Side-chain replacements in a nanobody against ribosomal protein L30

The target is archaeal 50S ribosomal protein L30.

Target sequence: MMIAIRVRGKVGLRKGIIDTFKMLRMERSHSAVLLPENPIYRGMIKKVKDYTVFGNINDETLKELLKKRLVRKDKAEVSDKLVDKVIKNLKEGKLLKDVEEIKPVIRLHPPRGGFRGKGIKKAFKQGGVLGFRESVDELVKKMM

Starting nanobody, numbered sequentially along the chain: EVQLVESGGGLVQAGGSLRLSCVASGITSGFDYAAWYRQPPGNERDWVATIDGGETEYADSVKGRFTVSRDNAKNTLYLQMNSLEPEDTATYYCWDGDYDIWGQGTLVTVSS

The predicted pose of the binder on its target:
């Protein structure tokens, strides 16, 4: 399962980046989206790679994330059954927006302990946080 | 060059209040995406509050007691801390997420 987390704000964004974030429903910093693995979403994420962290989330972390951060459109309490329904839909290749009861994006807070290394302006391979990594589980746990 | 300077820390008794300030220099659009962190003595830096485009969020331990705000005309980020407890003792840092820079920190000591 792929997750993308926007970690940079809106200052100085080019129009193409702004438009891509709108299509991804990531119009605010600390937004996370759960995406099916396909070329269209890979292309959109690649366009915003200098503003995001993305990679795989395991099932245990995904369930904990949804229990803590999923929000219903009617603001009612989120049940374990709803969380299980959302996970099932995501594993079938659907998006958060395809579940009518919920808000289609997840908000996170900044990571406990801050962003380590060279920060939010450098790629993960370069010692920063941006772009692809094989697992985002550790980072998600610090932000949920 | 962009610099952040915190001020307003000090010694306060439990139940008291402090207002921290963080002034940004070298930029005109500071604190669009910004946060307060704190580092208790001997512990890791921990997230306190965030401001992003007018939206705010708080760590559970400070919710209802602390308020983050900004004044764009003064290019200043604020943290109003009320009902302070000894557990709030820490060095408080402001952080600007667009520039990924930290202030020097301001020490807050809450005595029982």
């Amino acid at each position: 399962m792929m997750i993308a987390i926007r970690v940079r704000g809106k200052v100085g964004l080019r129009k193409g980046i702004i438009d891509t974030f709108k299509m991804l429903r990531m119009e605010r910093s600390h937004s996370a989206v759960l995406l099916p693995e396909n070329p269209i979403y890979r292309g959109m994420i690649k366009k915003v790679k200098d503003y995001t962290v993305f990679g795989n989330i395991n099932d245990e972390t995904l369930k904990e994330l949804l229990k803590k951060r999923l929000v219903r459109k009617d603001k009612a309490e989120v049940s374990d059954k709803l969380v299980d329904k959302v996970i099932k839909n995501l594993k079938e290749g659907k998006l958060l927006k395809d579940v009518e009861e919920i808000k289609p994006v997840i908000r996170l807070h900044p990571p406990r302990g801050g962003f380590r290394g060279k920060g939010i302006k450098k790629a993960f391979k370069q010692g920063g946080v941006l772009g692809f990594r094989e697992s985002v589980d550790e980072l998600v746990k610090k932000m949920m | 060059e962009v610099q952040l300077v915190e001020s307003g820390g000090g010694l306060v008794q439990a139940g008291g209040s402090l207002r921290l300030s963080c002034v940004a220099s070298g930029i005109t659009s500071g604190f669009d995406y910004a946060a307060w962190y704190r580092q208790p003595p001997g512990n890791e830096r921990d997230w306190v509050a965030t401001i992003d485009g007018g939206e705010t969020e708080y760590a559970d331990s400070v919710k209802g007691r602390f308020t983050v705000s900004r004044d764009n005309a003064k290019n200043t980020l604020y943290l109003q801390m009320n009902s302070l407890e000894p557990e709030d003792t820490a060095t408080y840092y402001c952080w600007d997420g667009d520039y990924d820079i930290w202030g020097q920190g301001t020490l807050v000591t809450v005595s029982s």

All structures and outcomes here are computed predictions, and none was measured.

Step 1. What does G30P do in the binder's CDR1, where G30 has no lasting target contact?

Prediction: It is tolerated, without benefit, and is not kept. Proline makes no stable contact either. The pose shifts, bringing binder D32 and Y33 to target R28 while binder Y37 loses contacts with P111 and G114.

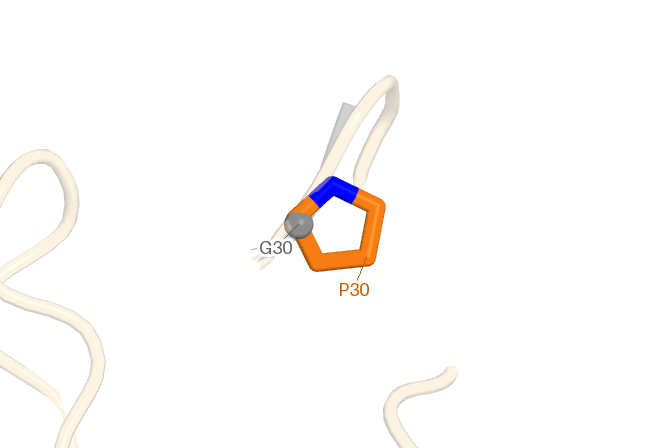
G30P, with the old binder overlaid on the new pose and no target residue near enough to draw; close-ups show old side chains gray, new ones orange and target residues blue. Each close-up shows one of several predicted models, with close polar atoms joined by dashes; the discussion ignores those that don't recur across predictions.

Step 2. Binder D32 rests against target K10. What happens on lengthening it with D32E?

Prediction: The modelled interface fares about the same, so D32 stays. E32 has no steady partner, suggesting that the K10 contact matters little.

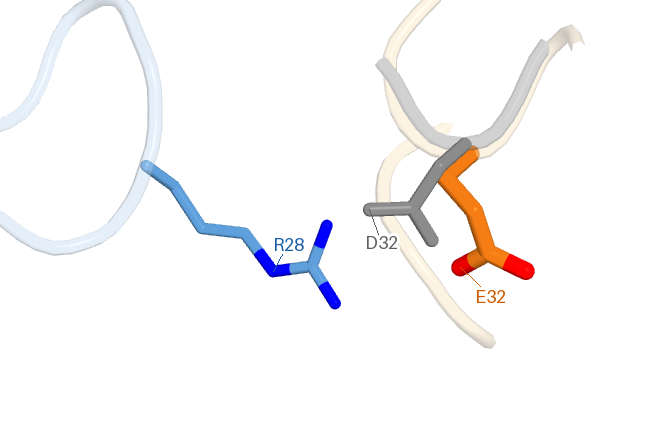
D32E beside target R28, with the old binder overlaid on the new pose.

Step 3. In CDR3, G97 only grazes target I120. What follows from G97N?

Prediction: The modelled interface improves greatly, and this becomes the working design. N97 hydrogen-bonds to target S29 and the V7 backbone. Its amide probably anchors the loop where glycine had no side chain to offer.

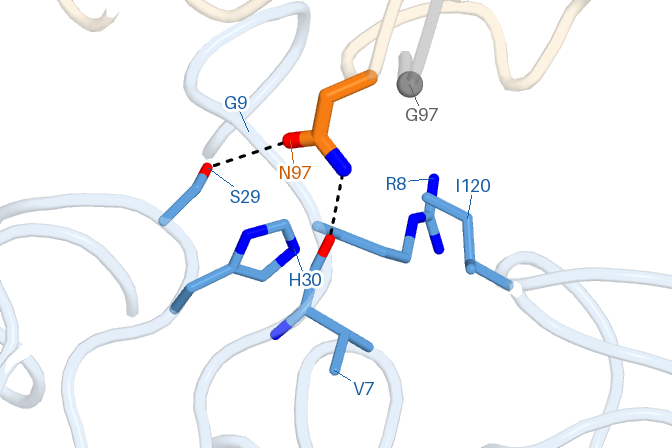
G97N among target V7, G9, S29 and I120.

Step 4. In CDR2, D52 now forms salt bridges with target R28 and R107, and E55 with R107. How does D52E/E55D fare?

Prediction: The pair is damaging and is dropped. E52 lies against R28 and D55 pairs with it, but neither bridges to R107. Charge is conserved, so carboxylate placement seems to matter.

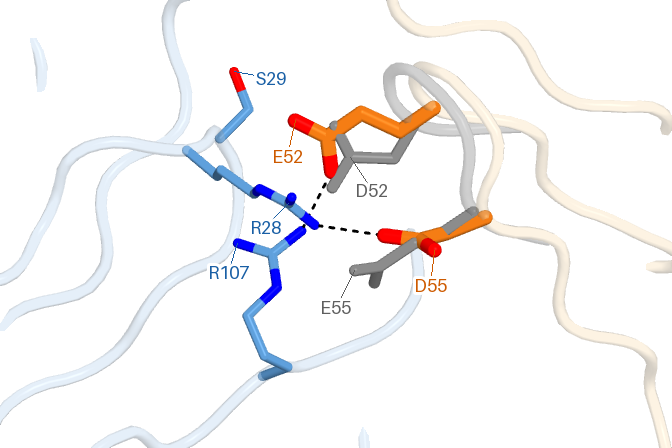
D52E/E55D with target R28, S29 and R107.

Step 5. What about D52E alone, replacing the aspartate that bridges target R28 and R107?

Prediction: By the model, this design is less likely to bind, and D52 stays. E52 touches R28 and hydrogen-bonds to the S29 backbone, which in this setting apparently does not repay the lost salt bridges.

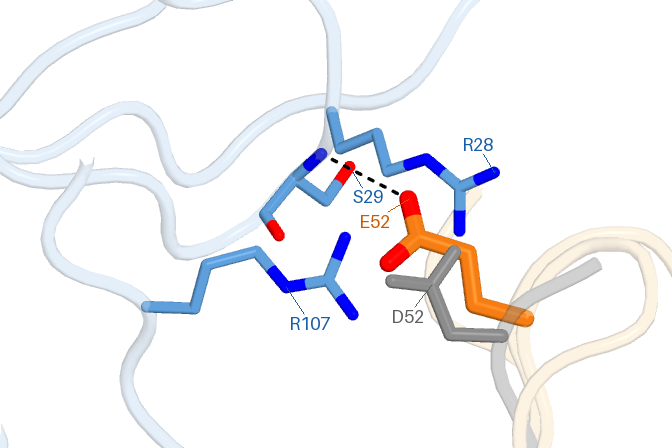
D52E with target R28, S29 and R107.

Step 6. Binder E55 pairs with target R107, and E57 with target R69. What does E55D/E57Q do?

Prediction: It is tolerated, with no gain, and is not adopted. D55 bridges R28 and R107, while Q57 hydrogen-bonds to R69 and the L108 backbone. These contacts may offset the lost charge at 57.

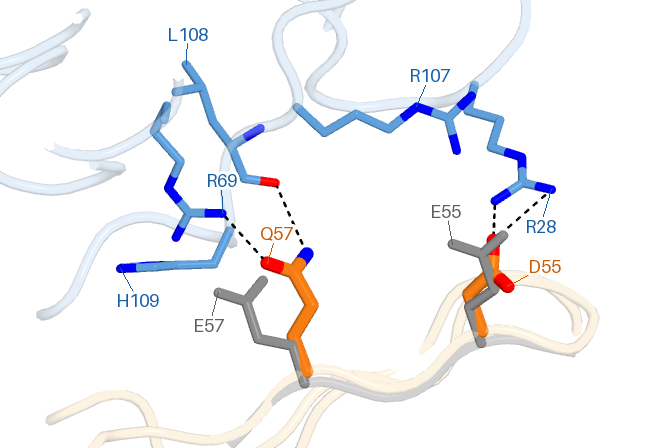
E55D/E57Q with target R28, R69, R107 and L108.

Step 7. Binder G30 has no steady partner, while E55 pairs with target R107, N97 bonds to V7 and S29, and D100 to the I120 backbone. What comes of G30P/E55D/N97G/D100N?

Prediction: The modelled interface deteriorates sharply, and the set is discarded. P30 remains unengaged and D55 only brushes target K75. G97 makes just a backbone bond to S29, and N100 bonds to the backbone of V7 instead of I120. Given step 3, removing N97 is a likely contributor.

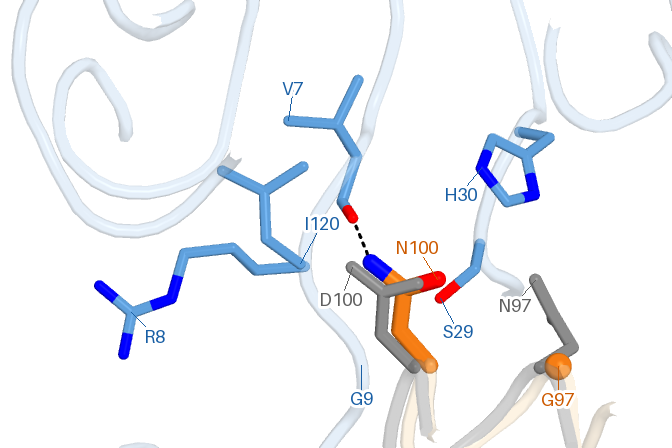
N97G/D100N near target V7, S29 and I120, with the old binder overlaid on the new pose.

Step 8. Binder Y33 touches target S29, H30 and P110, and D52 bridges R28 and R107. Binder D98 contacts K10, V11 and K121, while Y99 skims V11 and K121. How does Y33M/D52E/D98Q/Y99E fare?

Prediction: The combination is advantageous and becomes the working design. M33 lies against H30, E52 hydrogen-bonds to the S29 side chain and backbone, Q98 touches V11, and E99 forms a salt bridge with K121. That new charge pair plausibly helps, though no replacement can be credited separately. D52E was damaging alone, so its cost is either outweighed or dependent on its neighbours.

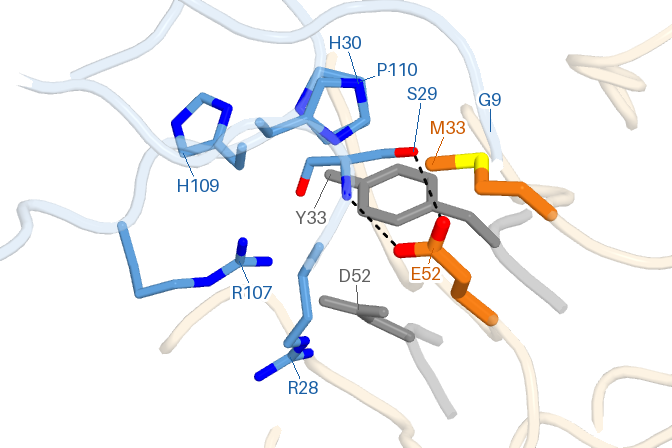
Y33M/D52E with target R28, S29, H30 and P110.

Step 9. Binder G30 still lacks a steady partner, and D32 touches target K10 and V11. What does G30P/D32E do here?

Prediction: The model makes this design more likely to bind, and both replacements are carried forward. P30 has no lasting contact and E32 retains only V11, so the contacts do not explain the gain. Each was neutral alone in the starting design; together, in this background, they may favor a useful loop shape.

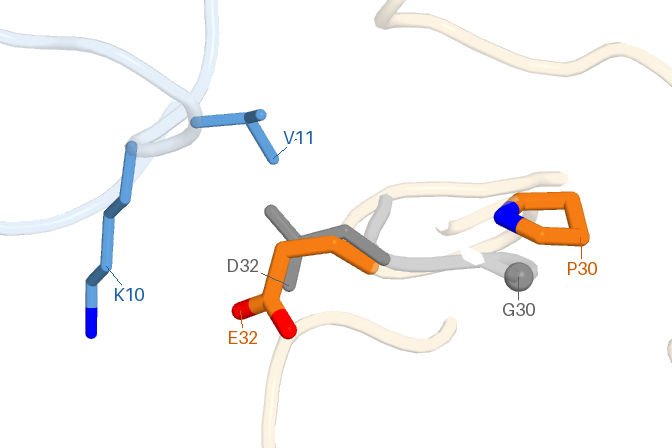
G30P/D32E with target K10 and V11.

Step 10. Binder E55 touches target R28, W95 sits against F115 and I120, N97 bonds to the V7 and G9 backbones, and Q98 touches V11. What follows from E55K/W95L/N97L/Q98E?

Prediction: The set is severely damaging and is not kept. K55 brings positive charge beside R28, L95 has no stable contact, and L97 trades hydrogen bonds for contact with P110. E98 still touches V11. Repulsion, lost aromatic bulk and lost anchoring could all contribute.

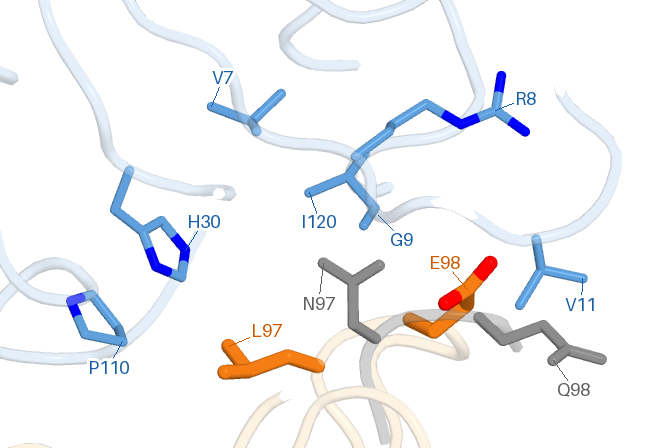
N97L/Q98E with target V7, G9, V11 and P110.

Step 11. Binder E52 touches target R28 and hydrogen-bonds to S29, while Q98 meets V11. What is the effect of E52P/Q98I?

Prediction: Binding becomes far less likely by the model, so the working design stands. I98 contacts G9 and V11, but P52 has no steady partner. Proline cannot replace glutamate's hydrogen bonds and may also distort CDR2.

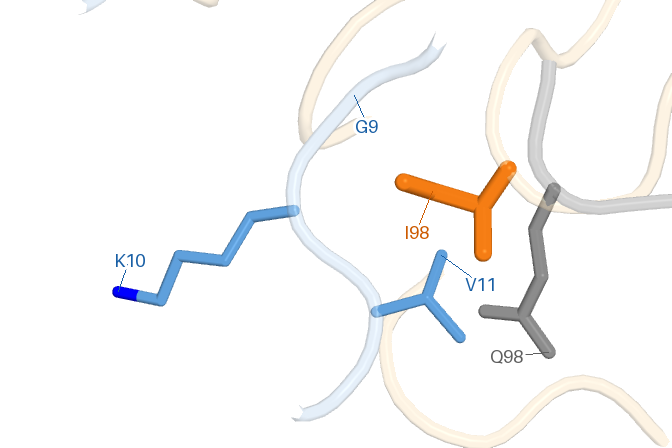
Q98I with target G9, K10 and V11.

Step 12. Binder M33 touches target H30, E57 now bridges R28 and R107, N97 bonds to V7 and G9, and E99 pairs with K121. How does M33F/E57D/N97G/E99Y compare?

Prediction: The modelled interface deteriorates, and the set is dropped. F33 touches S29 and H30, and D57 pairs with R69. G97 and Y99 make only glancing contacts, so the lost polar links from CDR3 probably outweigh any gains.

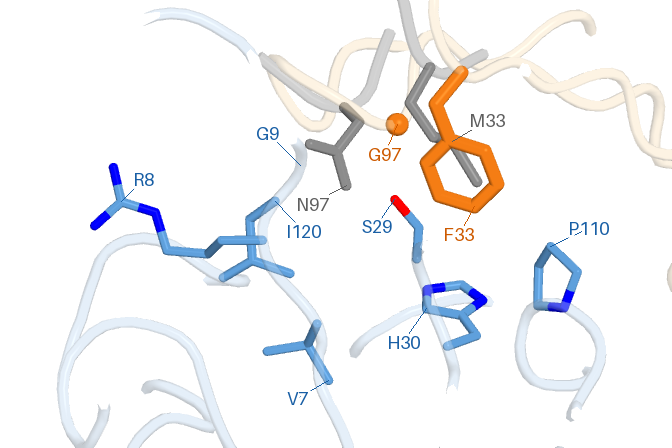
M33F/N97G with target V7, G9, S29 and H30.

Step 13. Binder E55 touches target R28, E57 bridges R28 and R107, N97 bonds to V7 and G9, and D100 to I120. What does E55Y/E57D/N97D/D100S do?

Prediction: It is strongly damaging, and none of it is retained. Y55 still meets R28, but D57 merely grazes R69, D97 bonds only to the G9 backbone, and S100 loses the I120 bond. The shorter side chains at 57 and 100 may fall short, and aspartate at 97 lacks the amide's hydrogen-bond donor.

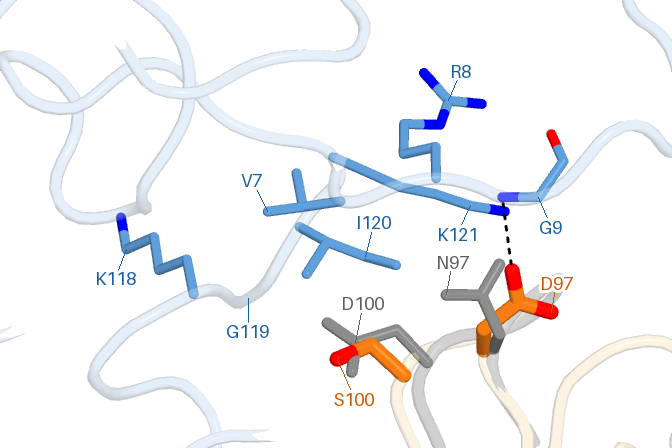
N97D/D100S with target V7, G9, G119 and I120.

Step 14. Binder E52 bonds to target S29 and N97 to V7 and G9, while Q98 touches V11 and E99 pairs with K121. What if E52D/N97G/Q98D/E99Y restores their starting identities?

Prediction: The design is much less likely to bind, by the model, and is set aside. D52 regains its bridges to R28 and R107, but G97 and D98 only brush the target, and Y99 touches V11 without pairing with K121. Weaker CDR3 anchoring is again a likely cause.

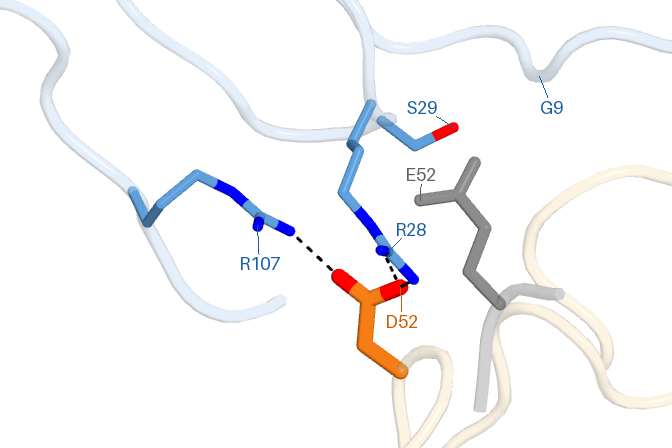
E52D with target R28, S29 and R107.

Step 15. Binder W95 lies against target F115 and I120, and Q98 against V11. What comes of W95H/Q98E?

Prediction: The modelled interface deteriorates greatly, and the working design is unchanged. E98 hydrogen-bonds to G9 and K121, but H95 has no lasting contact, and binder N97 loses its bond to G9. Histidine, like leucine, may be too small for this hydrophobic patch, though Q98E accompanies both replacements and could share the blame.

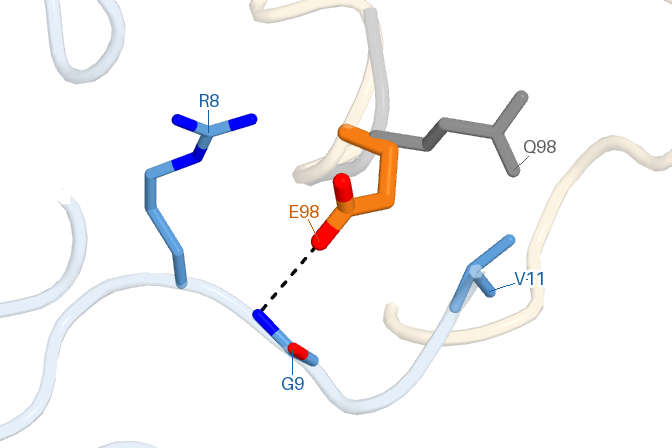
Q98E with target R8, G9 and V11.

The best design overall comes from step 9. It carries G30P/D32E/Y33M/D52E/G97N/D98Q/Y99E, has a confidently modelled interface, and is predicted to be far more likely to bind than the start.

Final sequence: EVQLVESGGGLVQAGGSLRLSCVASGITSPFEMAAWYRQPPGNERDWVATIEGGETEYADSVKGRFTVSRDNAKNTLYLQMNSLEPEDTATYYCWDNQEDIWGQGTLVTVSS

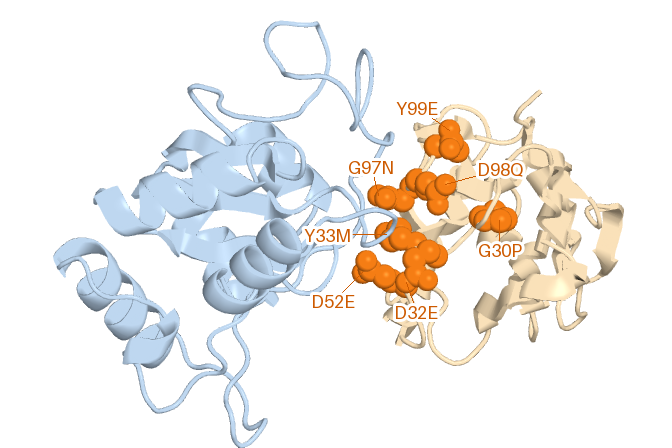
The final complex, with the target pale blue, the binder pale orange and side chains that differ from the start as orange spheres.

Against this target, the predictions favor a CDR3 that hydrogen-bonds to the target backbone. The clearest case is asparagine at binder position 97, facing V7 and G9. Combined replacements also point to tryptophan at 95 against F115 and I120, glutamate at 99 for K121, and aspartate at 100 for the I120 backbone.

They also favor an acidic CDR2, with E52 bonding to target S29 and E57 pairing with R28 and R107. In CDR1, the preferred design has P30 together with E32, and M33 against target H30. The unchanged framework residues Y37, E44, R45, W47 and W102 hold the target stretch from H109 to G114.

The predictions argue against D52E on its own. Less certainly, because these were tried only in combinations, they argue against smaller residues at 95, leucine or aspartate at 97, proline at 52, and a positive charge at 55 beside target R28.